The starting design is a 67-residue minibinder that lays its second and third helices against a largely helical face of its target, an HPt domain-containing protein from Eubacteriales.

Starting design: SDEEDLKPPKITGAERPAYERLRRIVRRNVRKFLGPYLTKEDFDEASDKLTRRIARFLQRKARAAAQ

Target: MSQRIVDIIGFKEDLGLDYDTLKDLYMVFVEELIQEREKVNSHVILHEVEIVRKSVHNIKGIASSYRAKLVFESARNLDVKLKLQVFEELNSFVRDLNKRIDEAVKEIKIYFSEQISS

Modelled complex:
């Protein structure tokens, strides 16, 4: 019942969603996070900065929509560095983003493996 | 057509009031939590994507119920 990384309950209540729609949306969100994370990781290694920026932008957008605040903040920090062409310590920013995505994915999966008591 | 099955749902005149209500609720959700940290363009993009996704899920459920 610890929901500290992704505000799923607030999302459900403010949007007025039933459980099945909520679960479907968050599972799509998880799929998108994993796909975009893989794009970031592979294209950082290849030094394909424009593709990395597109993926980071996408992560930032969906994180803001699904109330994944820490993912959003990490993606925004990395997005700023990429826009300013500040590539120093880029691996550290990517590592932080990966960490926040992994934490968010884990919390979401736990939440939907445990039913919520209203 | 098959190609249009993968597109966001088309909103008819009869569906517009319900779609606009959903859009307002989604925009409020995104604005409430992280809106101050988004540019206008990013906010519009994020909220529109979520609105279309929810509308698609609801339309799919309505179609399944009609069968």
């Amino acid at each position: 019942m610890s929901q500290r990384i992704v505000d799923i309950i607030g999302f459900k209540e403010d949007l007025g969603l039933d459980y099945d729609t909520l679960k479907d949306l968050y599972m799509v969100f998880v799929e998108e996070l994993i796909q975009e994370r893989e794009k970031v990781n592979s294209h950082v290694i290849l030094h394909e900065v424009e593709i990395v920026r597109k993926s980071v932008h996408n992560i930032k957008g969906i994180a803001s929509s699904y109330r994944a605040k820490l993912v959003f903040e990490s993606a925004r920090n990395l997005d700023v560095k990429l826009k300013l062409q500040v590539f120093e310590e880029l691996n550290s920013f990517v590592r932080d983003l990966n960490k926040r995505i992994d934490e968010a994915v884990k919390e979401i999966k736990i939440y939907f493996s445990e039913q919520i008591s209203s | 057509s098959d190609e249009e099955d993968l597109k966001p749902p088309k909103i008819t005149g009869a569906e517009r009031p319900a779609y606009e209500r959903l859009r307002r609720i989604v925009r409020r959700n995104v604005r409430k939590f992280l809106g101050p940290y988004l540019t206008k363009e990013d906010f519009d993009e994020a909220s529109d994507k979520l609105t279309r996704r929810i509308a698609r899920f609801l339309q799919r459920k309505a179609r399944a119920a009609a069968q």

Binder helix 2 meets target D14, L15 and the stretch from S64 to R76. Helix 3 runs from target H57 and K60, past F11 and Y66, to L25 and D18. Every structure and effect on binding here is computed, not measured. Each candidate is made from the reference, the best design so far, and its swaps are kept only if it ranks higher.

## Candidate 1

Problem: Binder Y37, in helix 2, rests against target F72 and R76. In what direction, if any, would Y37->W move binding?

Solution: Predicted binding stays put. Tryptophan meets the same residues, so its larger ring apparently adds little.

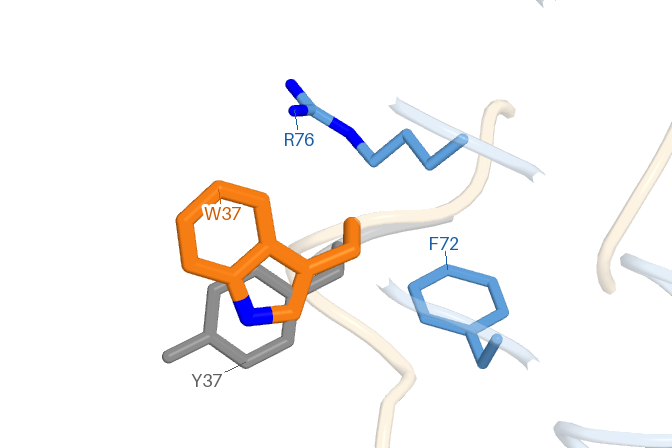
Y37->W beside target F72 and R76, with the old side chain gray, the new one orange and target residues blue. The close-ups each come from a single predicted structure, whose polar contacts are dashed; some don't hold up in repeat predictions, and the text doesn't count them.

## Candidate 2

Problem: Binder L50, in helix 3, nestles among target F11, S65 and Y66. Is binding preserved with L50->F?

Solution: No, predicted binding falls sharply. Phenylalanine keeps those neighbours, while binder K61 trades target D18 for D24. The ring may be too bulky, shifting the helix.

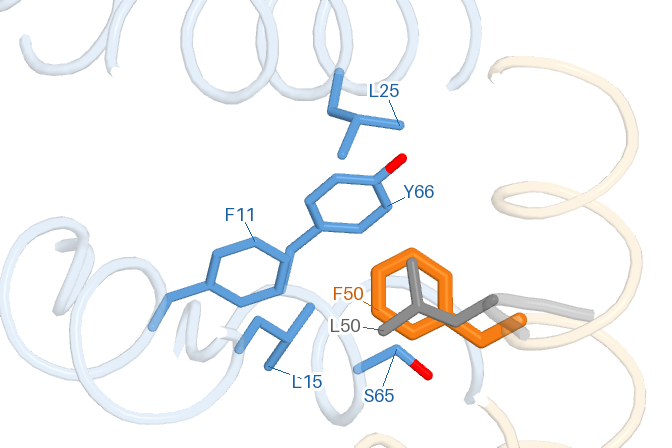
L50->F with target F11, S65 and Y66.

## Candidate 3

Problem: Binder N29, in helix 2, touches target L15 and hydrogen-bonds to R67 and the S65 backbone. Binder L50 meets target F11, S65 and Y66. How would N29->I + L50->S fare?

Solution: Likely far worse than the reference. Neither new residue can be placed reliably, so contacts cannot explain the loss or apportion it.

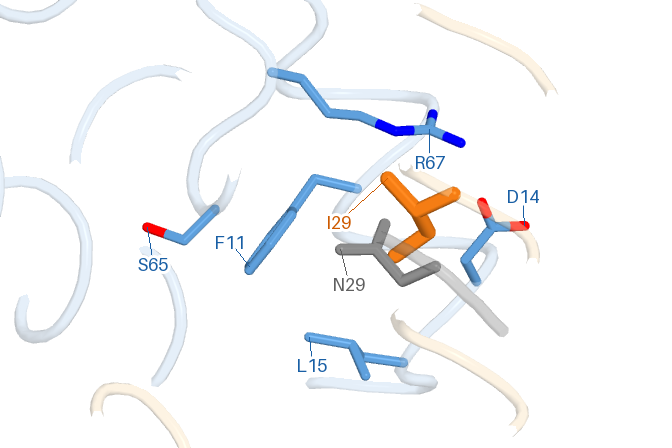
N29->I with target L15, S65 and R67.

## Candidate 4

Problem: Characterise the effect of N29->L alone, replacing the amide that bonds to target S65 and R67.

Solution: Strongly unfavourable, by prediction. Leucine lies against target D14 and L15 but makes neither hydrogen bond, probably leaving polar groups unsatisfied. Binder I25 also loses target L15.

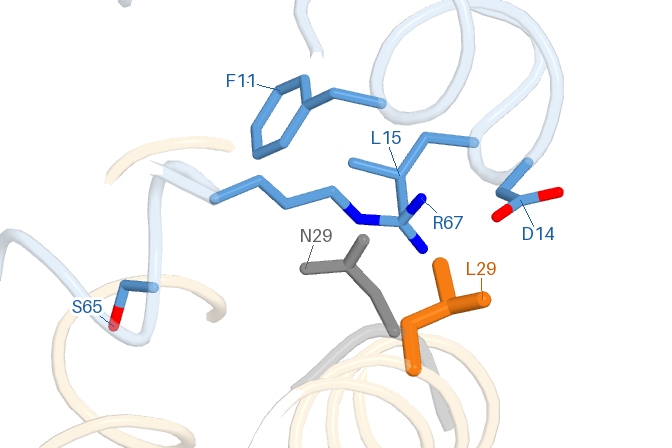
N29->L with target D14, L15, S65 and R67.

## Candidate 5

Problem: Binder L38, in a loop, contacts target S64 and F72. Which way, if any, would L38->Q move binding?

Solution: Neither way, as modelled. Glutamine still touches F72 and hydrogen-bonds to S64, perhaps offsetting lost nonpolar contact. Binder K49 also reaches target I62.

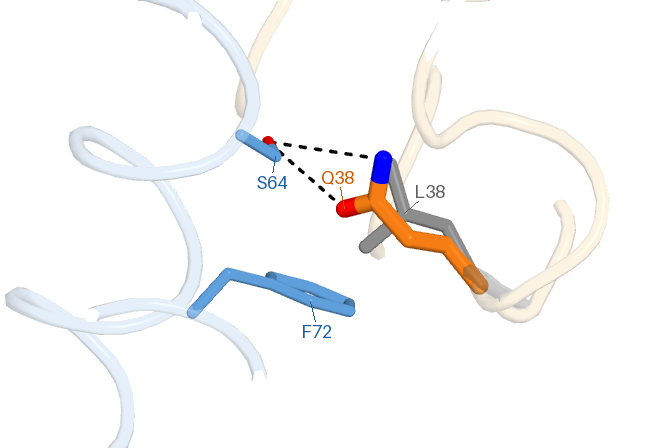
L38->Q with target S64 and F72.

## Candidate 6

Problem: In binder helix 2, E20 has no lasting target contact and I25 leans on target L15. Is binding preserved with E20->A + I25->N?

Solution: Yes, predicted binding is essentially preserved. A20 finds no partner and N25 only grazes target D14 and L15, suggesting the isoleucine contact is dispensable.

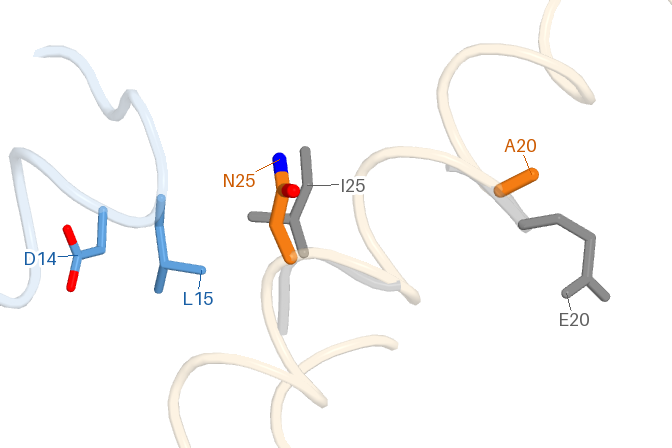
E20->A + I25->N with target D14 and L15.

## Candidate 7

Problem: Binder A14, in helix 2, has no regular target partner, and K49, in helix 3, brushes target N58. How would A14->E + K49->R fare?

Solution: Likely on par with the reference. E14 stays unengaged, while R49 pairs with target E32 and touches I62. Binder R53 already pairs with that glutamate, which may limit the benefit.

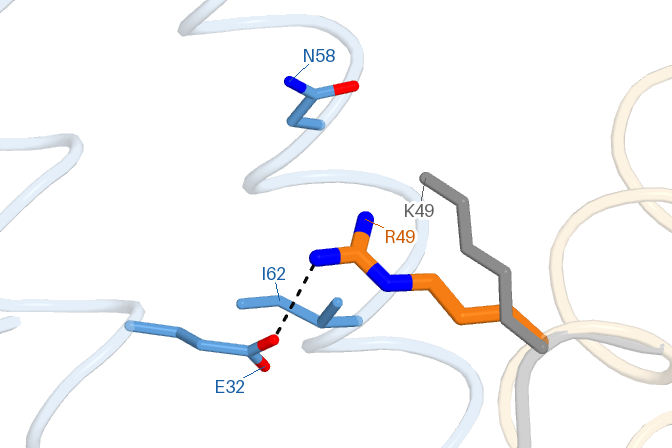
K49->R with target E32, N58 and I62.

## Candidate 8

Problem: Binder N29 bonds to target S65 and R67, while nearby binder K32 pairs with target D14 and sits close to the like-charged R67. Characterise N29->E + K32->N.

Solution: Neutral: computed binding is about the same. E29 forms a salt bridge with R67, which may compensate for the lost hydrogen bonds and for lying against acidic D14. N32 makes no lasting contact.

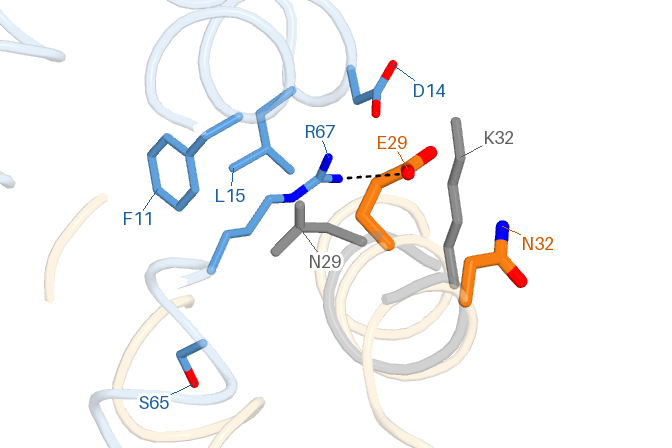
N29->E + K32->N with target D14, S65 and R67.

## Candidate 9

Problem: Binder D2, in helix 1, has no stable target contact, and I54, in helix 3, touches target L25. In what direction, if any, would D2->R + I54->T move binding?

Solution: Upward, by prediction, and this becomes the reference. R2 skims target E31 and T54 keeps L25. Binder L58 now meets target T21, which loses its hydrogen bond to binder K61. A better charge match or a resettled helix could be responsible, but neither swap is isolated.

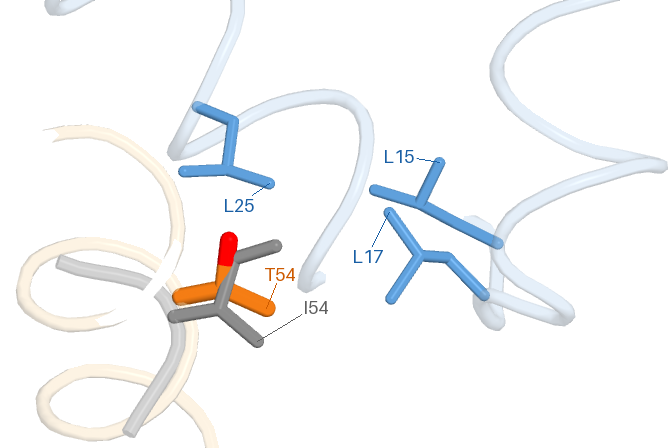
I54->T with target L15, L17 and L25.

## Candidate 10

Problem: Binder L58, in helix 3, rests on target T21. Is binding preserved with L58->H?

Solution: No, modelled binding is greatly reduced. Histidine scarcely contacts target L17 and T21, so its flat, more polar ring probably fits poorly where leucine sits snugly.

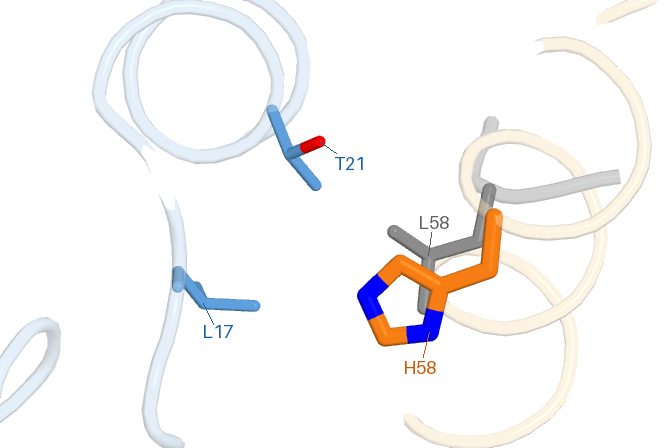
L58->H with target L17 and T21.

## Candidate 11

Problem: In binder helix 2, I25 touches target L15, and L34 touches target S64 and F72. How would I25->N + L34->A fare?

Solution: Likely better than the reference, which it replaces. N25 grazes target D14 and L15, and A34 keeps both partners. Binder V26 gains target L15, and binder F33 gains target S64 and A68. Smaller alanine may let the helix settle closer, though L34->A is not tested alone.

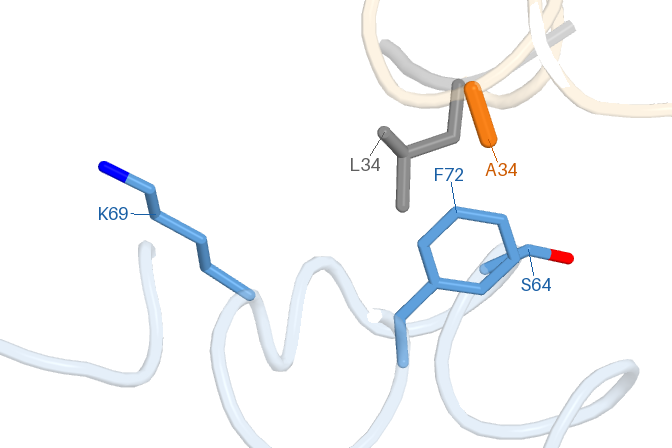
L34->A with target S64, K69 and F72.

## Candidate 12

Problem: Binder L38 now touches target F72, while L50 remains among target F11, S65 and Y66. Characterise L38->I + L50->A.

Solution: Very unfavourable: predicted binding suffers badly. I38 keeps F72, but A50 hardly reaches even S65, and binder A46 loses its backbone hydrogen bond to that serine. A cavity at position 50 is a plausible cause, although the swaps are not separated.

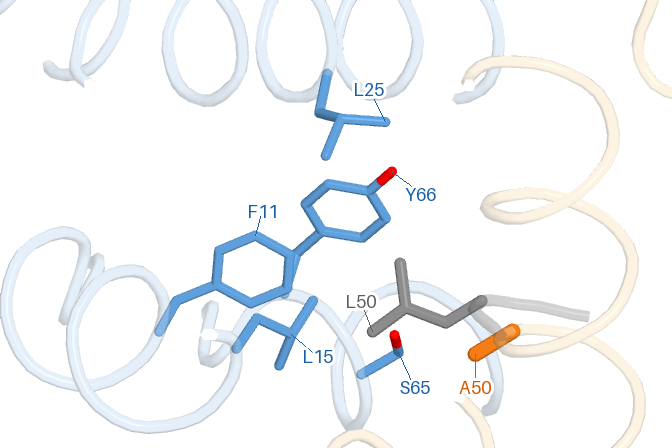
L50->A with target F11, S65 and Y66.

## Candidate 13

Problem: Binder V30, in helix 2, lies against target S65, and L38 against target F72. Which way, if any, would V30->L + L38->F move binding?

Solution: Downward, as computed. L30 shifts to target S64 and F38 to target K60 and G61, while binder F33 loses target A68, K69 and F72. The combined bulk seems to dislodge F33.

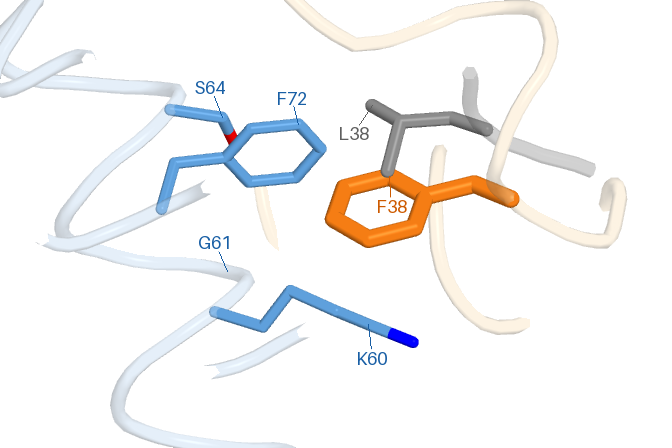
L38->F with target K60, G61, S64 and F72.

## Candidate 14

Problem: Binder N29 still touches target L15 and bonds to S65 and R67. Is binding preserved with N29->F?

Solution: No, it is predicted to weaken. The ring contacts target F11, D14 and R67 without hydrogen bonding, and binder V30 and K32 lose target S65 and D14 respectively. As with leucine, nonpolar contact seems a poor substitute for a polar link.

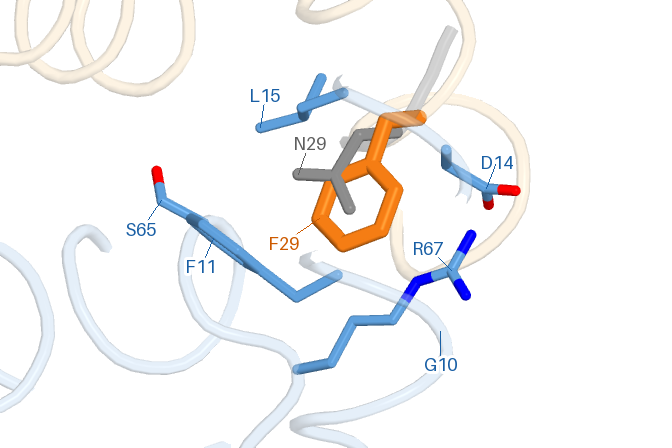
N29->F with target F11, D14, S65 and R67.

## Candidate 15

Problem: Binder K32 pairs with target D14. Binder K61, in helix 3, pairs with target D18 and again hydrogen-bonds to T21. How would K32->D + K61->R fare?

Solution: Likely level with the reference. D32 faces the like charge of D14, while R61 bonds to target T21 and the D20 backbone and pairs with D24. The effects may cancel, or both may be small.

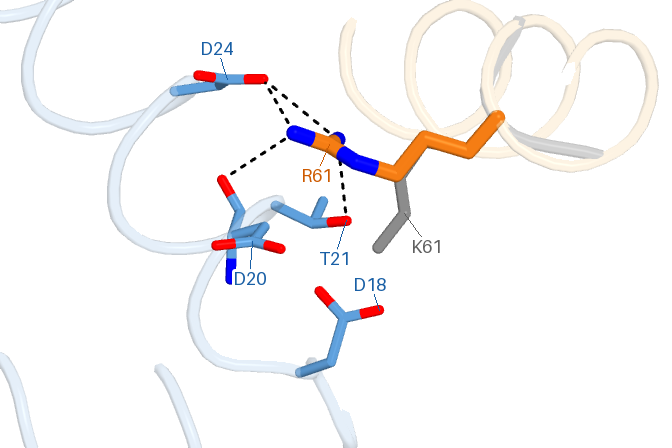
K61->R with target D18, D20, T21 and D24.

## Candidate 16

Problem: Binder R52, in helix 3, makes no sustained target contact. Characterise R52->F.

Solution: Favourable: predicted binding improves, giving a new reference. F52 has no lasting target contact either. Binder R2 moves its salt bridge from target E31 to E36, and binder K49 loses one with target E32. These contacts do not clearly explain the gain, which may be indirect.

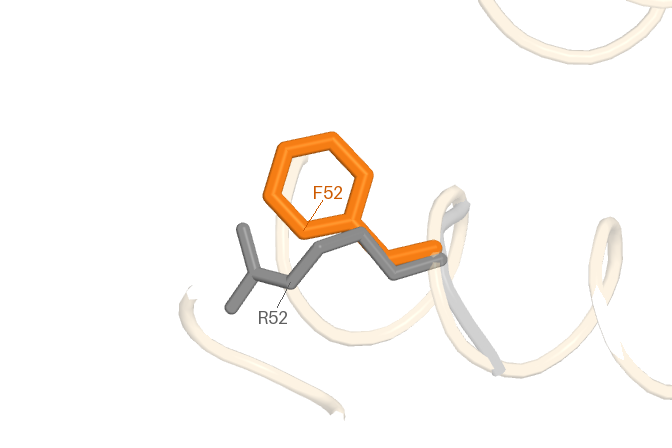
R52->F, with no target residue near enough to draw.

## Candidate 17

Problem: Binder S1, at the chain's tip, has no regular target partner. In what direction, if any, would S1->T move binding?

Solution: In none; expected binding holds steady. Threonine is equally unengaged, so its extra methyl group presumably matters little.

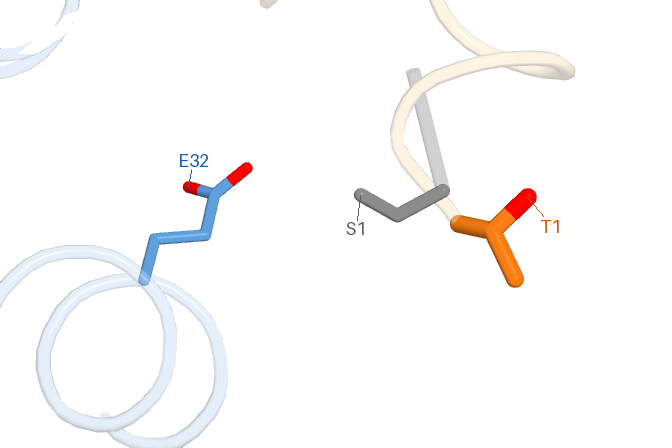
S1->T with target E32.

## Candidate 18

Problem: Binder N29 engages target L15, S65 and R67, while T51, in helix 3, has no stable target contact. Is binding preserved with N29->S + T51->F?

Solution: Yes, essentially, in the prediction. S29 keeps a hydrogen bond to R67 and F51 finds no partner. That polar link may suffice, even though binder F33 loses target F72 and binder A46 loses its bond to target S65.

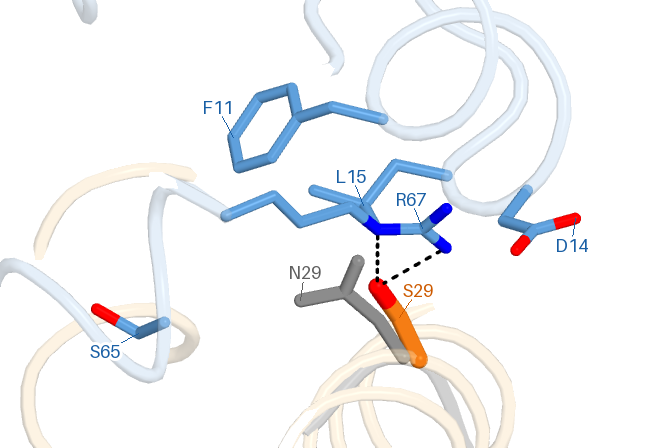
N29->S with target L15, S65 and R67.

## What the target wants

The best design is candidate 16, which carries D2->R + I25->N + L34->A + R52->F + I54->T. It is predicted to bind far better than the start, with a confidently modelled interface.

Final design: SREEDLKPPKITGAERPAYERLRRNVRRNVRKFAGPYLTKEDFDEASDKLTFRTARFLQRKARAAAQ

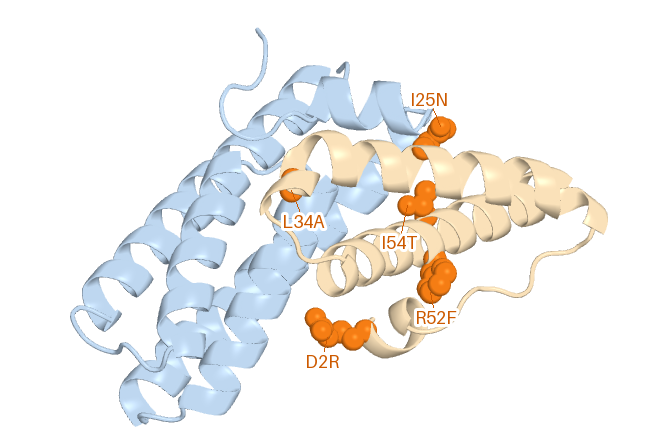
The final complex, with the target pale blue, the binder pale orange and side chains that differ from the start as orange spheres.

The predictions favour leucine at binder position 50, against target F11, S65 and Y66, and leucine over histidine at 58, against target T21. At binder position 29 they favour a polar partner for target R67: asparagine, with glutamate or serine tolerated in paired swaps.

On helix 2, binder F33 and an aromatic residue at 37 cover the surface around target F72, apparently helped by compact neighbours at 30 and 34. On helix 3, binder D42, E45, A46, R53 and F57 also carry the interface, though no swap tests them.

The predictions disfavour hydrophobic residues at binder position 29, larger or much smaller ones at 50, and added bulk at 30 and 38 together. Extra salt bridges do not reliably help, so a close fit and satisfied polar groups appear to matter more.